Designing a nanobody against a LexA DNA-binding domain

The target is the LexA repressor DNA-binding domain-containing protein from Paenibacillus.

Target sequence: MERLSRRQEEAFQAIKEYFRDNGYPPTSRELGDMMGIASSSTAHGYLERLEKKGYIKRTSSTPRGIKILKEVDYFGE

Starting nanobody, numbered sequentially along its chain: QVQLVESGGGLVQAGGSLRLSCAASGSISSYIRMGWYRQAPGKQRELVAAIYRSGIIRYADSVKGRFTLSRDNAKNTVYLQMNSLKPEDTAVYYCNVFRFSRYWGQGTQVTVSS

In silico complex, binder last:
């Protein structure tokens, strides 16, 4: 499995936590809010990298079209 | 491992106020989300209020306008100001922080008498 950077790992865990709390995935803007990122294009970039590394899949043209493909706990719990 | 110390719970009459505090053992600015959940007897634990790294705050609909969440990064502490309390706010209130895993406080009882 391809490694995530520390920031990419934060993004992935934020997506999982949002889904756990809400029953649906975050938008790019909501992810940015969780990560402290003001730019939606930067938040989108994290989604793109997570998808290329096989952690999520996105359905284009759907604001909440993220599917989580992997369960990863980098702190070993 | 994160240690969380909650305080400020207690018994209060309906219409009253309480302020909950949660002090974290580490720097809270690194967490994606900090906040408060509550669990009433026979009910599932529910989100009450959360603050995200950006500073955006999310409240449960049932507490909007009555509860205010704030954060003091220098003291590694979050506060929940609870005004206009109702008997249905009676629950154990849990501090929660999240970055890669969830960490929970021990809980503090809030009881609102009618």
């Amino acid at each position: 499995m391809e490694r995530l950077s520390r920031r990419q790992e934060e993004a992935f865990q934020a997506i999982k936590e949002y889904f756990r709390d809400n029953g649906y995935p975050p938008t790019s803007r909501e992810l940015g809010d969780m990560m402290g990122i003001a730019s939606s294009s930067t938040a989108h970039g994290y989604l793109e990298r997570l998808e290329k590394k096989g952690y999520i899949k996105r359905t284009s043209s759907t604001p909440r079209g993220i599917k989580i493909l992997k369960e990863v706990d980098y702190f070993g719990e | 491992q994160v240690q969380l110390v909650e305080s400020g719970g207690g018994l209060v009459q309906a219409g009253g106020s309480l302020r909950l505090s949660c002090a974290a053992s580490g720097s809270i600015s690194s967490y994606i989300r900090m906040g408060w959940y509550r669990q009433a007897p026979g009910k599932q634990r529910e989100l009450v209020a959360a603050i995200y790294r950006s500073g955006i705050i999310r409240y449960a609909d049932s507490v909007k306008g009555r509860f205010t969440l704030s954060r003091d990064n220098a003291k590694n502490t979050v506060y929940l100001q609870m005004n206009s309390l109702k008997p249905e706010d009676t629950a154990v209130y849990y501090c929660n922080v999240f970055r890669f895993s969830r960490y929970w406080g021990q809980g503090t009882q809030v009881t609102v008498s009618s």

The structures and binding effects described here may be plausible, but all are computed predictions, not measurements.

Design 1. Problem: In the binder's CDR3, Arg99 forms a salt bridge with target Glu10, and Arg102 with target Glu17 and Asp21. What do p.Arg99Tyr and p.Arg102Lys do together? Solution: They are predicted to destabilize the complex, so the starting nanobody remains the current lead. The variant cannot be placed reliably on the target. Lysine keeps the charge but has less reach and fewer hydrogen-bond donors, while tyrosine adds a bulky ring; either could matter.

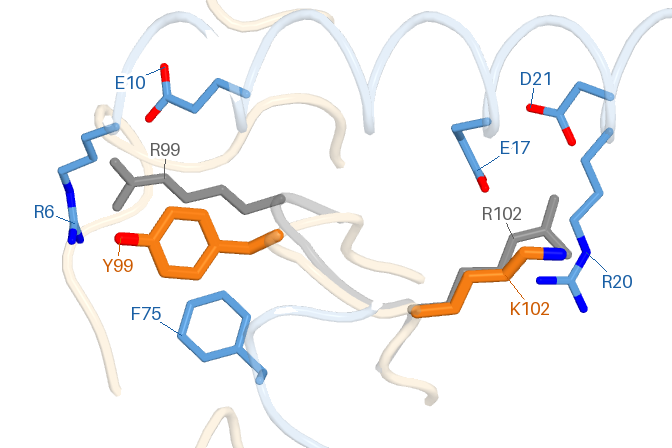
Mutations p.Arg99Tyr and p.Arg102Lys are overlaid on the earlier pose near Glu10, Glu17 and Asp21, with old side chains gray, new ones orange and target residues blue. Only one of the repeated predictions is pictured each time, with dashes for its possible hydrogen bonds; the text goes by what most predictions agree on, which may be fewer bonds.

Design 2. Problem: Ile32 in CDR1 rests against target Glu10, Ala14 and Met34, and Arg58 in CDR2 hydrogen-bonds to target Asn22. How do p.Ile32Asp and p.Arg58Ser fare? Solution: Destabilization is predicted, and the binder's position becomes uncertain. A carboxylate plausibly suits neither the nonpolar patch nor neighboring Glu10, though the serine may contribute too.

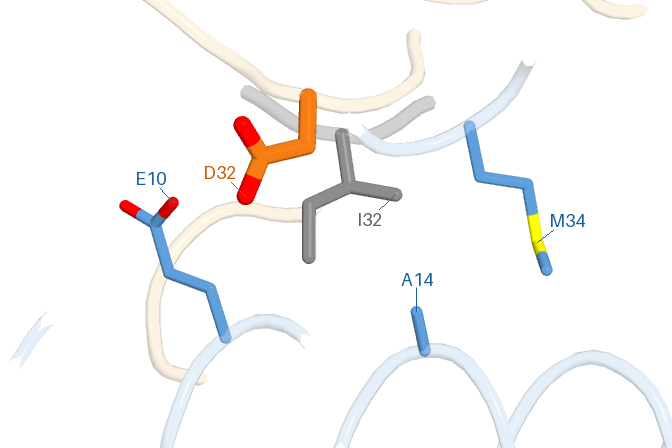
Mutation p.Ile32Asp is overlaid on the earlier pose beside target Glu10, Ala14 and Met34.

Design 3. Problem: Ser54 in CDR2 hydrogen-bonds to the backbone of target Asp33, while Arg99 pairs with target Glu10. What follows from p.Ser54Gly with p.Arg99Trp? Solution: This pair is predicted to destabilize the complex. No dependable binding geometry emerges. Glycine may loosen the loop, or tryptophan may crowd the interface.

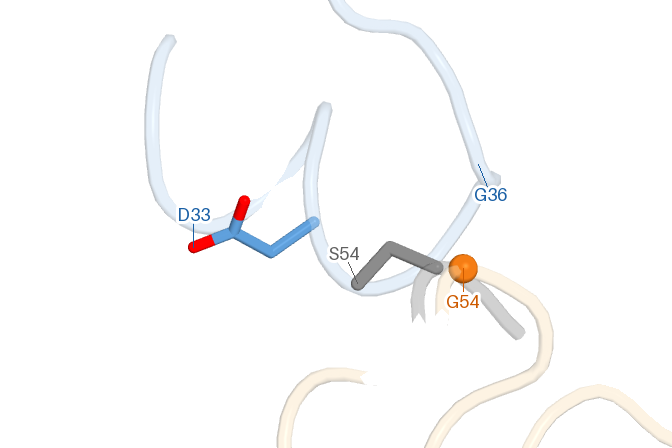
Mutation p.Ser54Gly is overlaid on the earlier pose near target Asp33 and Gly36.

Design 4. Problem: In CDR2, Ile56 lies against target Asp33 and Arg58 hydrogen-bonds to target Asn22. What happens with p.Ile56Val and p.Arg58Lys? Solution: The complex is predicted to be greatly stabilized, and both mutations enter the current lead. Val56 still meets Asp33, while Lys58 only grazes target Tyr18. Slightly smaller side chains may let the loop settle better, but the contacts neither explain the gain nor show which mutation supplies it.

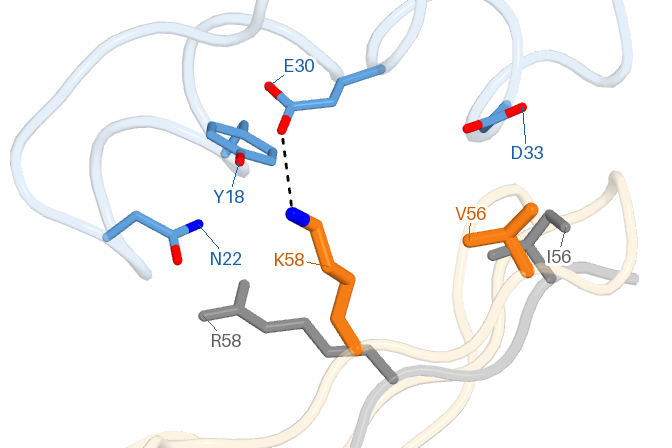
Mutations p.Ile56Val and p.Arg58Lys are shown with target Tyr18, Asn22, Glu30 and Asp33.

Design 5. Problem: Ser54 holds the backbone of target Asp33, and Arg102 bridges target Glu17 and Asp21. What is the effect of p.Ser54Asp with p.Arg102His? Solution: The prediction is strong destabilization, with no trustworthy placement of the binder. Both changes look electrostatically unfavorable: aspartate brings a negative charge toward Asp33, and the mostly neutral histidine is a weak partner for two carboxylates.

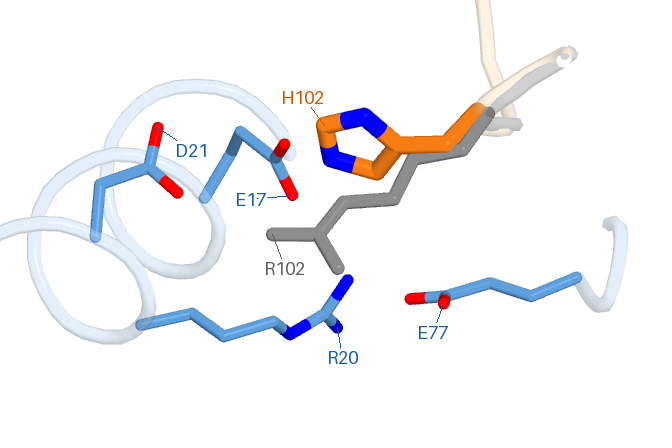
Mutation p.Arg102His is overlaid on the earlier pose near target Glu17, Arg20 and Asp21.

Design 6. Problem: Lys58 brushes target Tyr18, and Phe100 in CDR3 covers target Arg6, Glu9, Glu10 and Phe75. Where do p.Lys58Tyr and p.Phe100Leu take the design? Solution: Together they are predicted to destabilize the complex greatly. Tyr58 makes only glancing contact with target Asn22, Leu100 keeps just Glu9 and Glu10, and binder Arg53 loses its hydrogen bond to the backbone of target Met35. Reduced packing and the removal of a positive charge near an acidic surface are both possible causes.

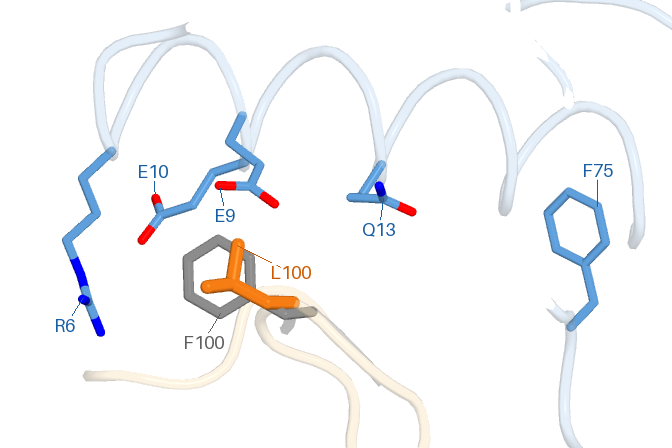
Mutation p.Phe100Leu is shown with target Arg6, Glu9, Glu10, Gln13 and Phe75.

Design 7. Problem: The current lead still has Phe100 against target Arg6, Glu9, Glu10 and Phe75. What does p.Phe100Leu do alone? Solution: It is predicted to destabilize the complex. Leucine touches Glu9, Glu10 and Gln13 but no longer reaches Arg6 or Phe75, which probably accounts for the cost. The penalty is smaller than in design 6, suggesting that Tyr58 adds harm there.

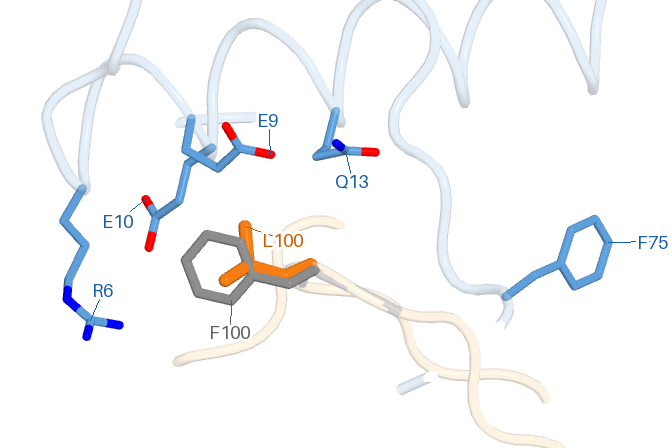
Mutation p.Phe100Leu is shown among target Arg6, Glu9, Glu10, Gln13 and Phe75.

Design 8. Problem: Arg33 in CDR1 forms salt bridges with target Glu17 and Asp21, while Phe100 spans target Arg6, Glu9, Glu10 and Phe75. What about p.Arg33Lys together with p.Phe100Leu? Solution: A large stabilization is predicted, and the current lead takes both mutations. Lys33 keeps both salt bridges, Leu100 sits as in design 7, and binder Arg53 gains a backbone hydrogen bond with target Met34. Since leucine alone is unfavorable, the gain appears to come from lysine, at least in this pairing. Its slimmer tip may fit better beside binder Arg102, which shares the same two acids.

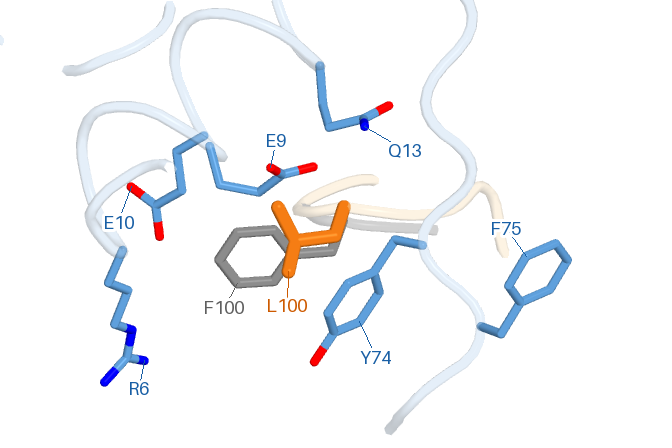
Mutation p.Phe100Leu is shown with target Arg6, Glu9, Glu10, Gln13, Tyr74 and Phe75.

Design 9. Problem: Tyr52 in CDR2 leans on target Asp33 and Met34. How does the complex respond to p.Tyr52Thr? Solution: It is predicted to be strongly destabilized. Threonine touches both residues and even adds a hydrogen bond to the Asp33 backbone. However, binder Arg53 loses its backbone bond with Met34, and framework Leu47 leaves target Asp21. The ring's bulk probably supports the wider interface in a way one hydrogen bond cannot replace.

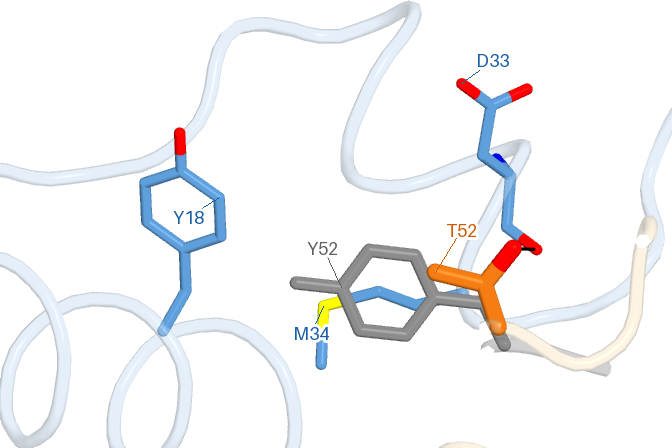
Mutation p.Tyr52Thr is shown with target Tyr18, Asp33 and Met34.

Design 10. Problem: Lys33 pairs with Glu17 and Asp21 on a target helix. What comes of p.Lys33Thr? Solution: This mutation is predicted to destabilize the complex greatly. Threonine loses both salt bridges and only skims target Met34, and new hydrogen bonds from CDR2 to target Asp33 do not compensate. The position seems to need a long, positively charged side chain.

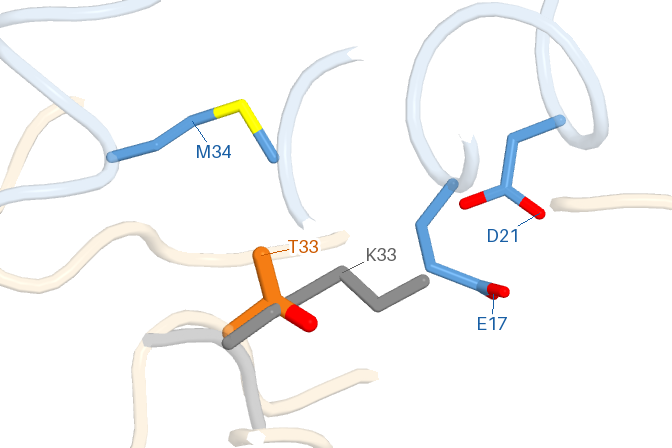
Mutation p.Lys33Thr is shown with target Glu17, Asp21 and Met34.

Design 11. Problem: Tyr52 contacts target Asp33 and Met34, and Leu100 contacts target Glu9, Glu10 and Gln13. What do p.Tyr52Asn and p.Leu100Tyr yield? Solution: Severe destabilization is predicted, and the binding arrangement is unresolved. Losing the ring at position 52 would fit design 9, although the effect of Tyr100 cannot be separated.

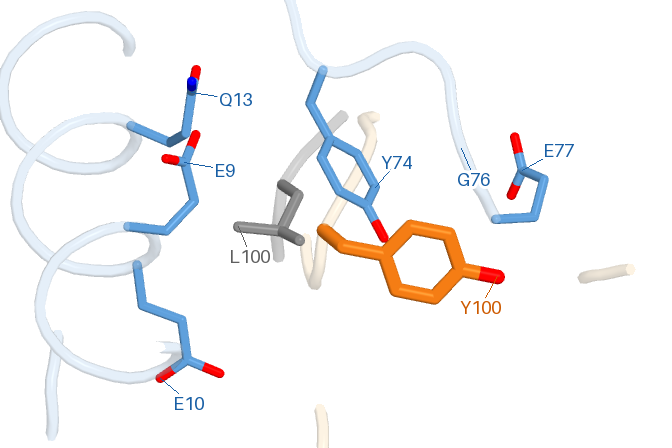
Mutation p.Leu100Tyr is overlaid on the earlier pose near target Glu9, Glu10, Gln13 and Tyr74.

Design 12. Problem: Arg53 in CDR2 forms a salt bridge with target Glu10, hydrogen-bonds to the backbone of Met34 and Met35, and lies against Met35 and Gly36, close to the like-charged Arg7. What does p.Arg53His change? Solution: The complex is predicted to be less stable. Histidine keeps the packing but trades those polar contacts for a backbone bond with target Asp33. Arginine's reach and charge seem useful here despite Arg7, though no single lost contact can be blamed.

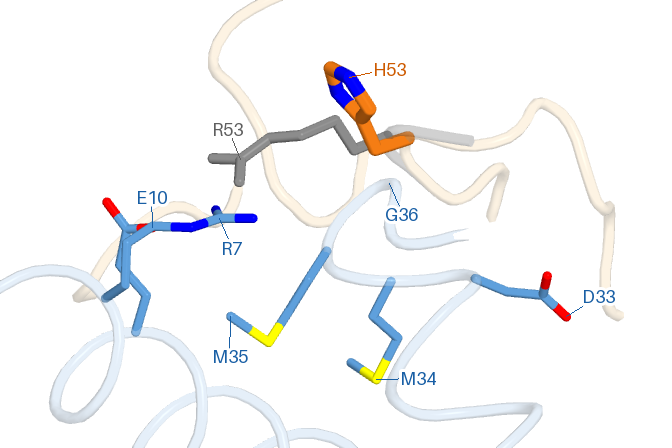
Mutation p.Arg53His is shown with target Arg7, Glu10, Met34, Met35 and Gly36.

Design 13. Problem: Arg99 pairs with target Glu10 while sitting near target Arg6. What results from p.Arg99Ser? Solution: Predicted stability is essentially unchanged, and the current lead keeps arginine. Serine makes no lasting contact with the target. Relief of repulsion from Arg6 may offset the lost salt bridge. That bridge's loss alone is therefore unlikely to explain designs 1 and 3.

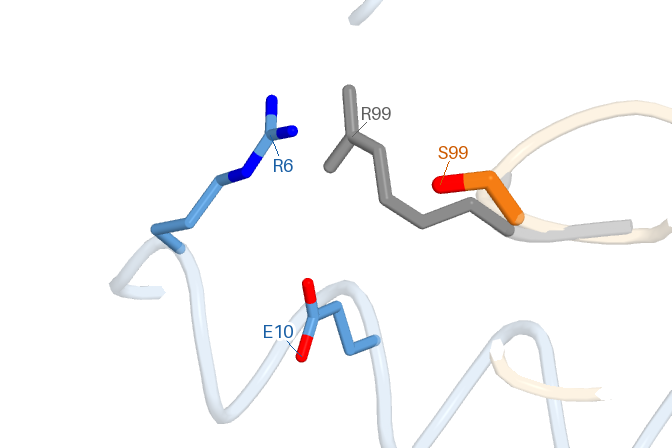
Mutation p.Arg99Ser is shown with target Arg6 and Glu10.

Design 14. Problem: Ser54 bonds to the backbone of target Asp33, and Ser101 in CDR3 just reaches target Tyr74. How do p.Ser54Asp and p.Ser101Thr perform? Solution: They are predicted to destabilize the complex greatly, leaving the binder without a well-defined position. As in design 5, repulsion between Asp54 and target Asp33 is a likely cause, though aspartate is never tested alone.

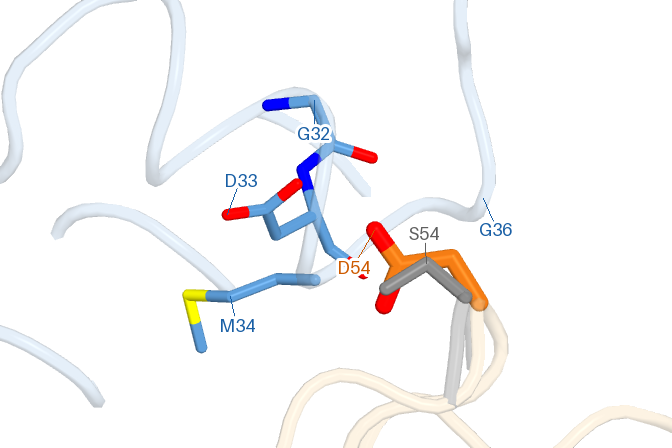
Mutation p.Ser54Asp is overlaid on the earlier pose near target Gly32, Asp33, Met34 and Gly36.

Design 15. Problem: Arg102 bridges target Glu17 and Asp21 beside target Arg20, and neighboring Tyr103 grazes target Glu77. What if p.Arg102Tyr and p.Tyr103Arg exchange them? Solution: The exchange is predicted to destabilize the complex. Tyr102 hydrogen-bonds to Glu17 and Arg20, but Arg103 finds no consistent partner. Net charge is unchanged, so the placement of the charge appears to matter, with neutral hydrogen bonds only partly replacing the salt bridges.

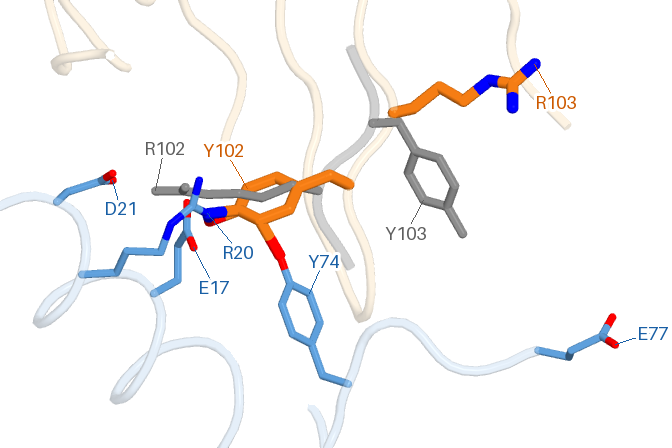
Mutations p.Arg102Tyr and p.Tyr103Arg are shown with target Glu17, Arg20, Asp21 and Glu77.

Design 16. Problem: Ile32 sits against target Glu10, Ala14 and Met34, while Ser101 lightly meets target Tyr74. What follows from p.Ile32Val and p.Ser101Phe? Solution: Little change in stability is predicted, and neither mutation is kept. Valine retains Glu10 and Met34 but not Ala14, and phenylalanine only brushes target Phe75. Unless their effects cancel, position 32 tolerates a smaller aliphatic group and position 101 contributes little.

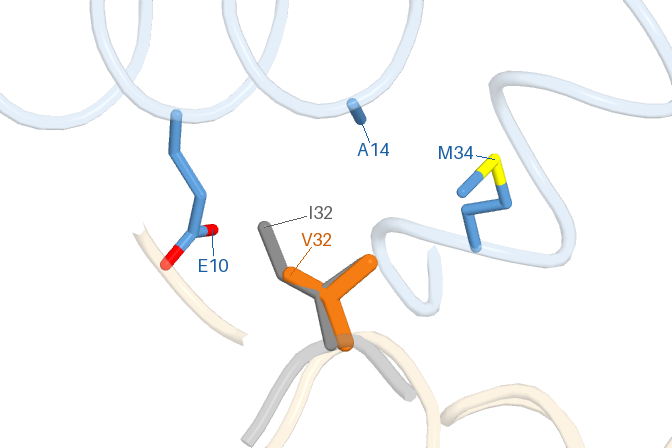
Mutation p.Ile32Val is shown with target Glu10, Ala14 and Met34.

Design 17. Problem: Lys33 holds target Glu17 and Asp21, and Ser101 lies at the rim by target Tyr74. What do p.Lys33Tyr and p.Ser101Glu do? Solution: A large destabilization is predicted. Tyr33 rests on target Met34 in place of the two acids, and Glu101 has no stable contact. The missing salt bridges echo design 10, though an extra negative charge may also hurt.

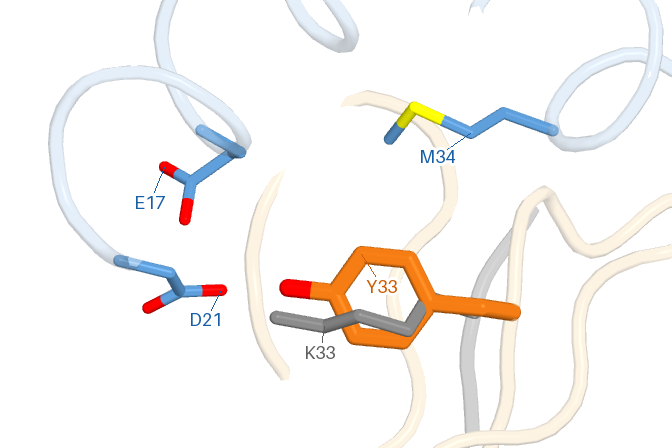
Mutation p.Lys33Tyr is shown with target Glu17, Asp21 and Met34.

Design 18. Problem: Ile32 fills the space by target Glu10, Ala14 and Met34. What is the effect of its isomer, in p.Ile32Leu? Solution: Leucine is predicted to stabilize the complex and joins the current lead. It gives up Ala14 but reaches target Met35 as well as Met34 and Glu10. Binder Arg53 loses its salt bridge and its hydrogen bonds to both methionines, so a better nonpolar fit presumably outweighs those contacts.

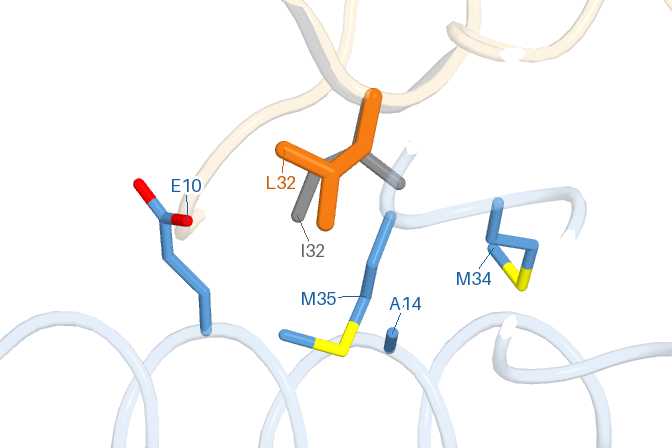
Mutation p.Ile32Leu is shown with target Glu10, Ala14, Met34 and Met35.

Design 18 is the best overall, carrying p.Ile32Leu, p.Arg33Lys, p.Ile56Val, p.Arg58Lys and p.Phe100Leu. Its interface is modelled with confidence, and its complex is predicted to be far more stable than the starting one.

Final sequence: QVQLVESGGGLVQAGGSLRLSCAASGSISSYLKMGWYRQAPGKQRELVAAIYRSGVIKYADSVKGRFTLSRDNAKNTVYLQMNSLKPEDTAVYYCNVFRLSRYWGQGTQVTVSS

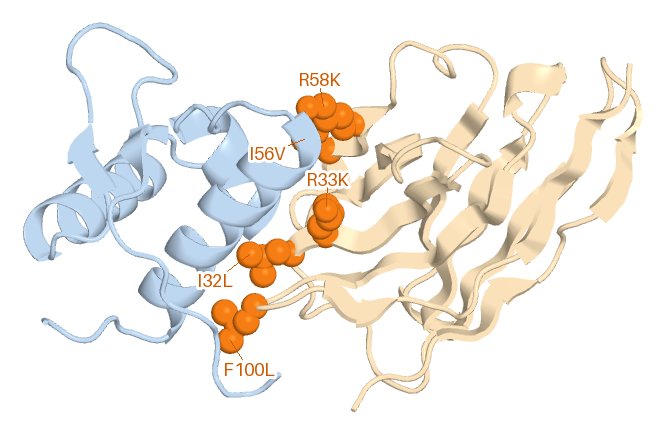
The whole final complex is shown with the target pale blue, the binder pale orange and the side chains that differ from the start as orange spheres.

The predictions favor well-placed positive charge against target Glu17 and Asp21, supplied by binder Lys33 and Arg102, with framework Tyr37 and Leu47 also meeting Asp21. Around target Met34 and Met35, they favor an aliphatic residue at binder position 32, preferably leucine, an aromatic ring at 52 and arginine at 53. Ser54 and Val56 suit target Asp33, and Lys58 hydrogen-bonds to target Asn22 in the final model. In CDR3, Phe98 and Leu100 cover the target helix from Glu9 to Glu17, although leucine helps only in company with Lys33, if at all. Positions 99 and 101 appear more forgiving. The predictions argue against uncharged residues at 33 or 102, small replacements for Tyr52, and acidic residues at 32 or 54, which face the target's own carboxylates.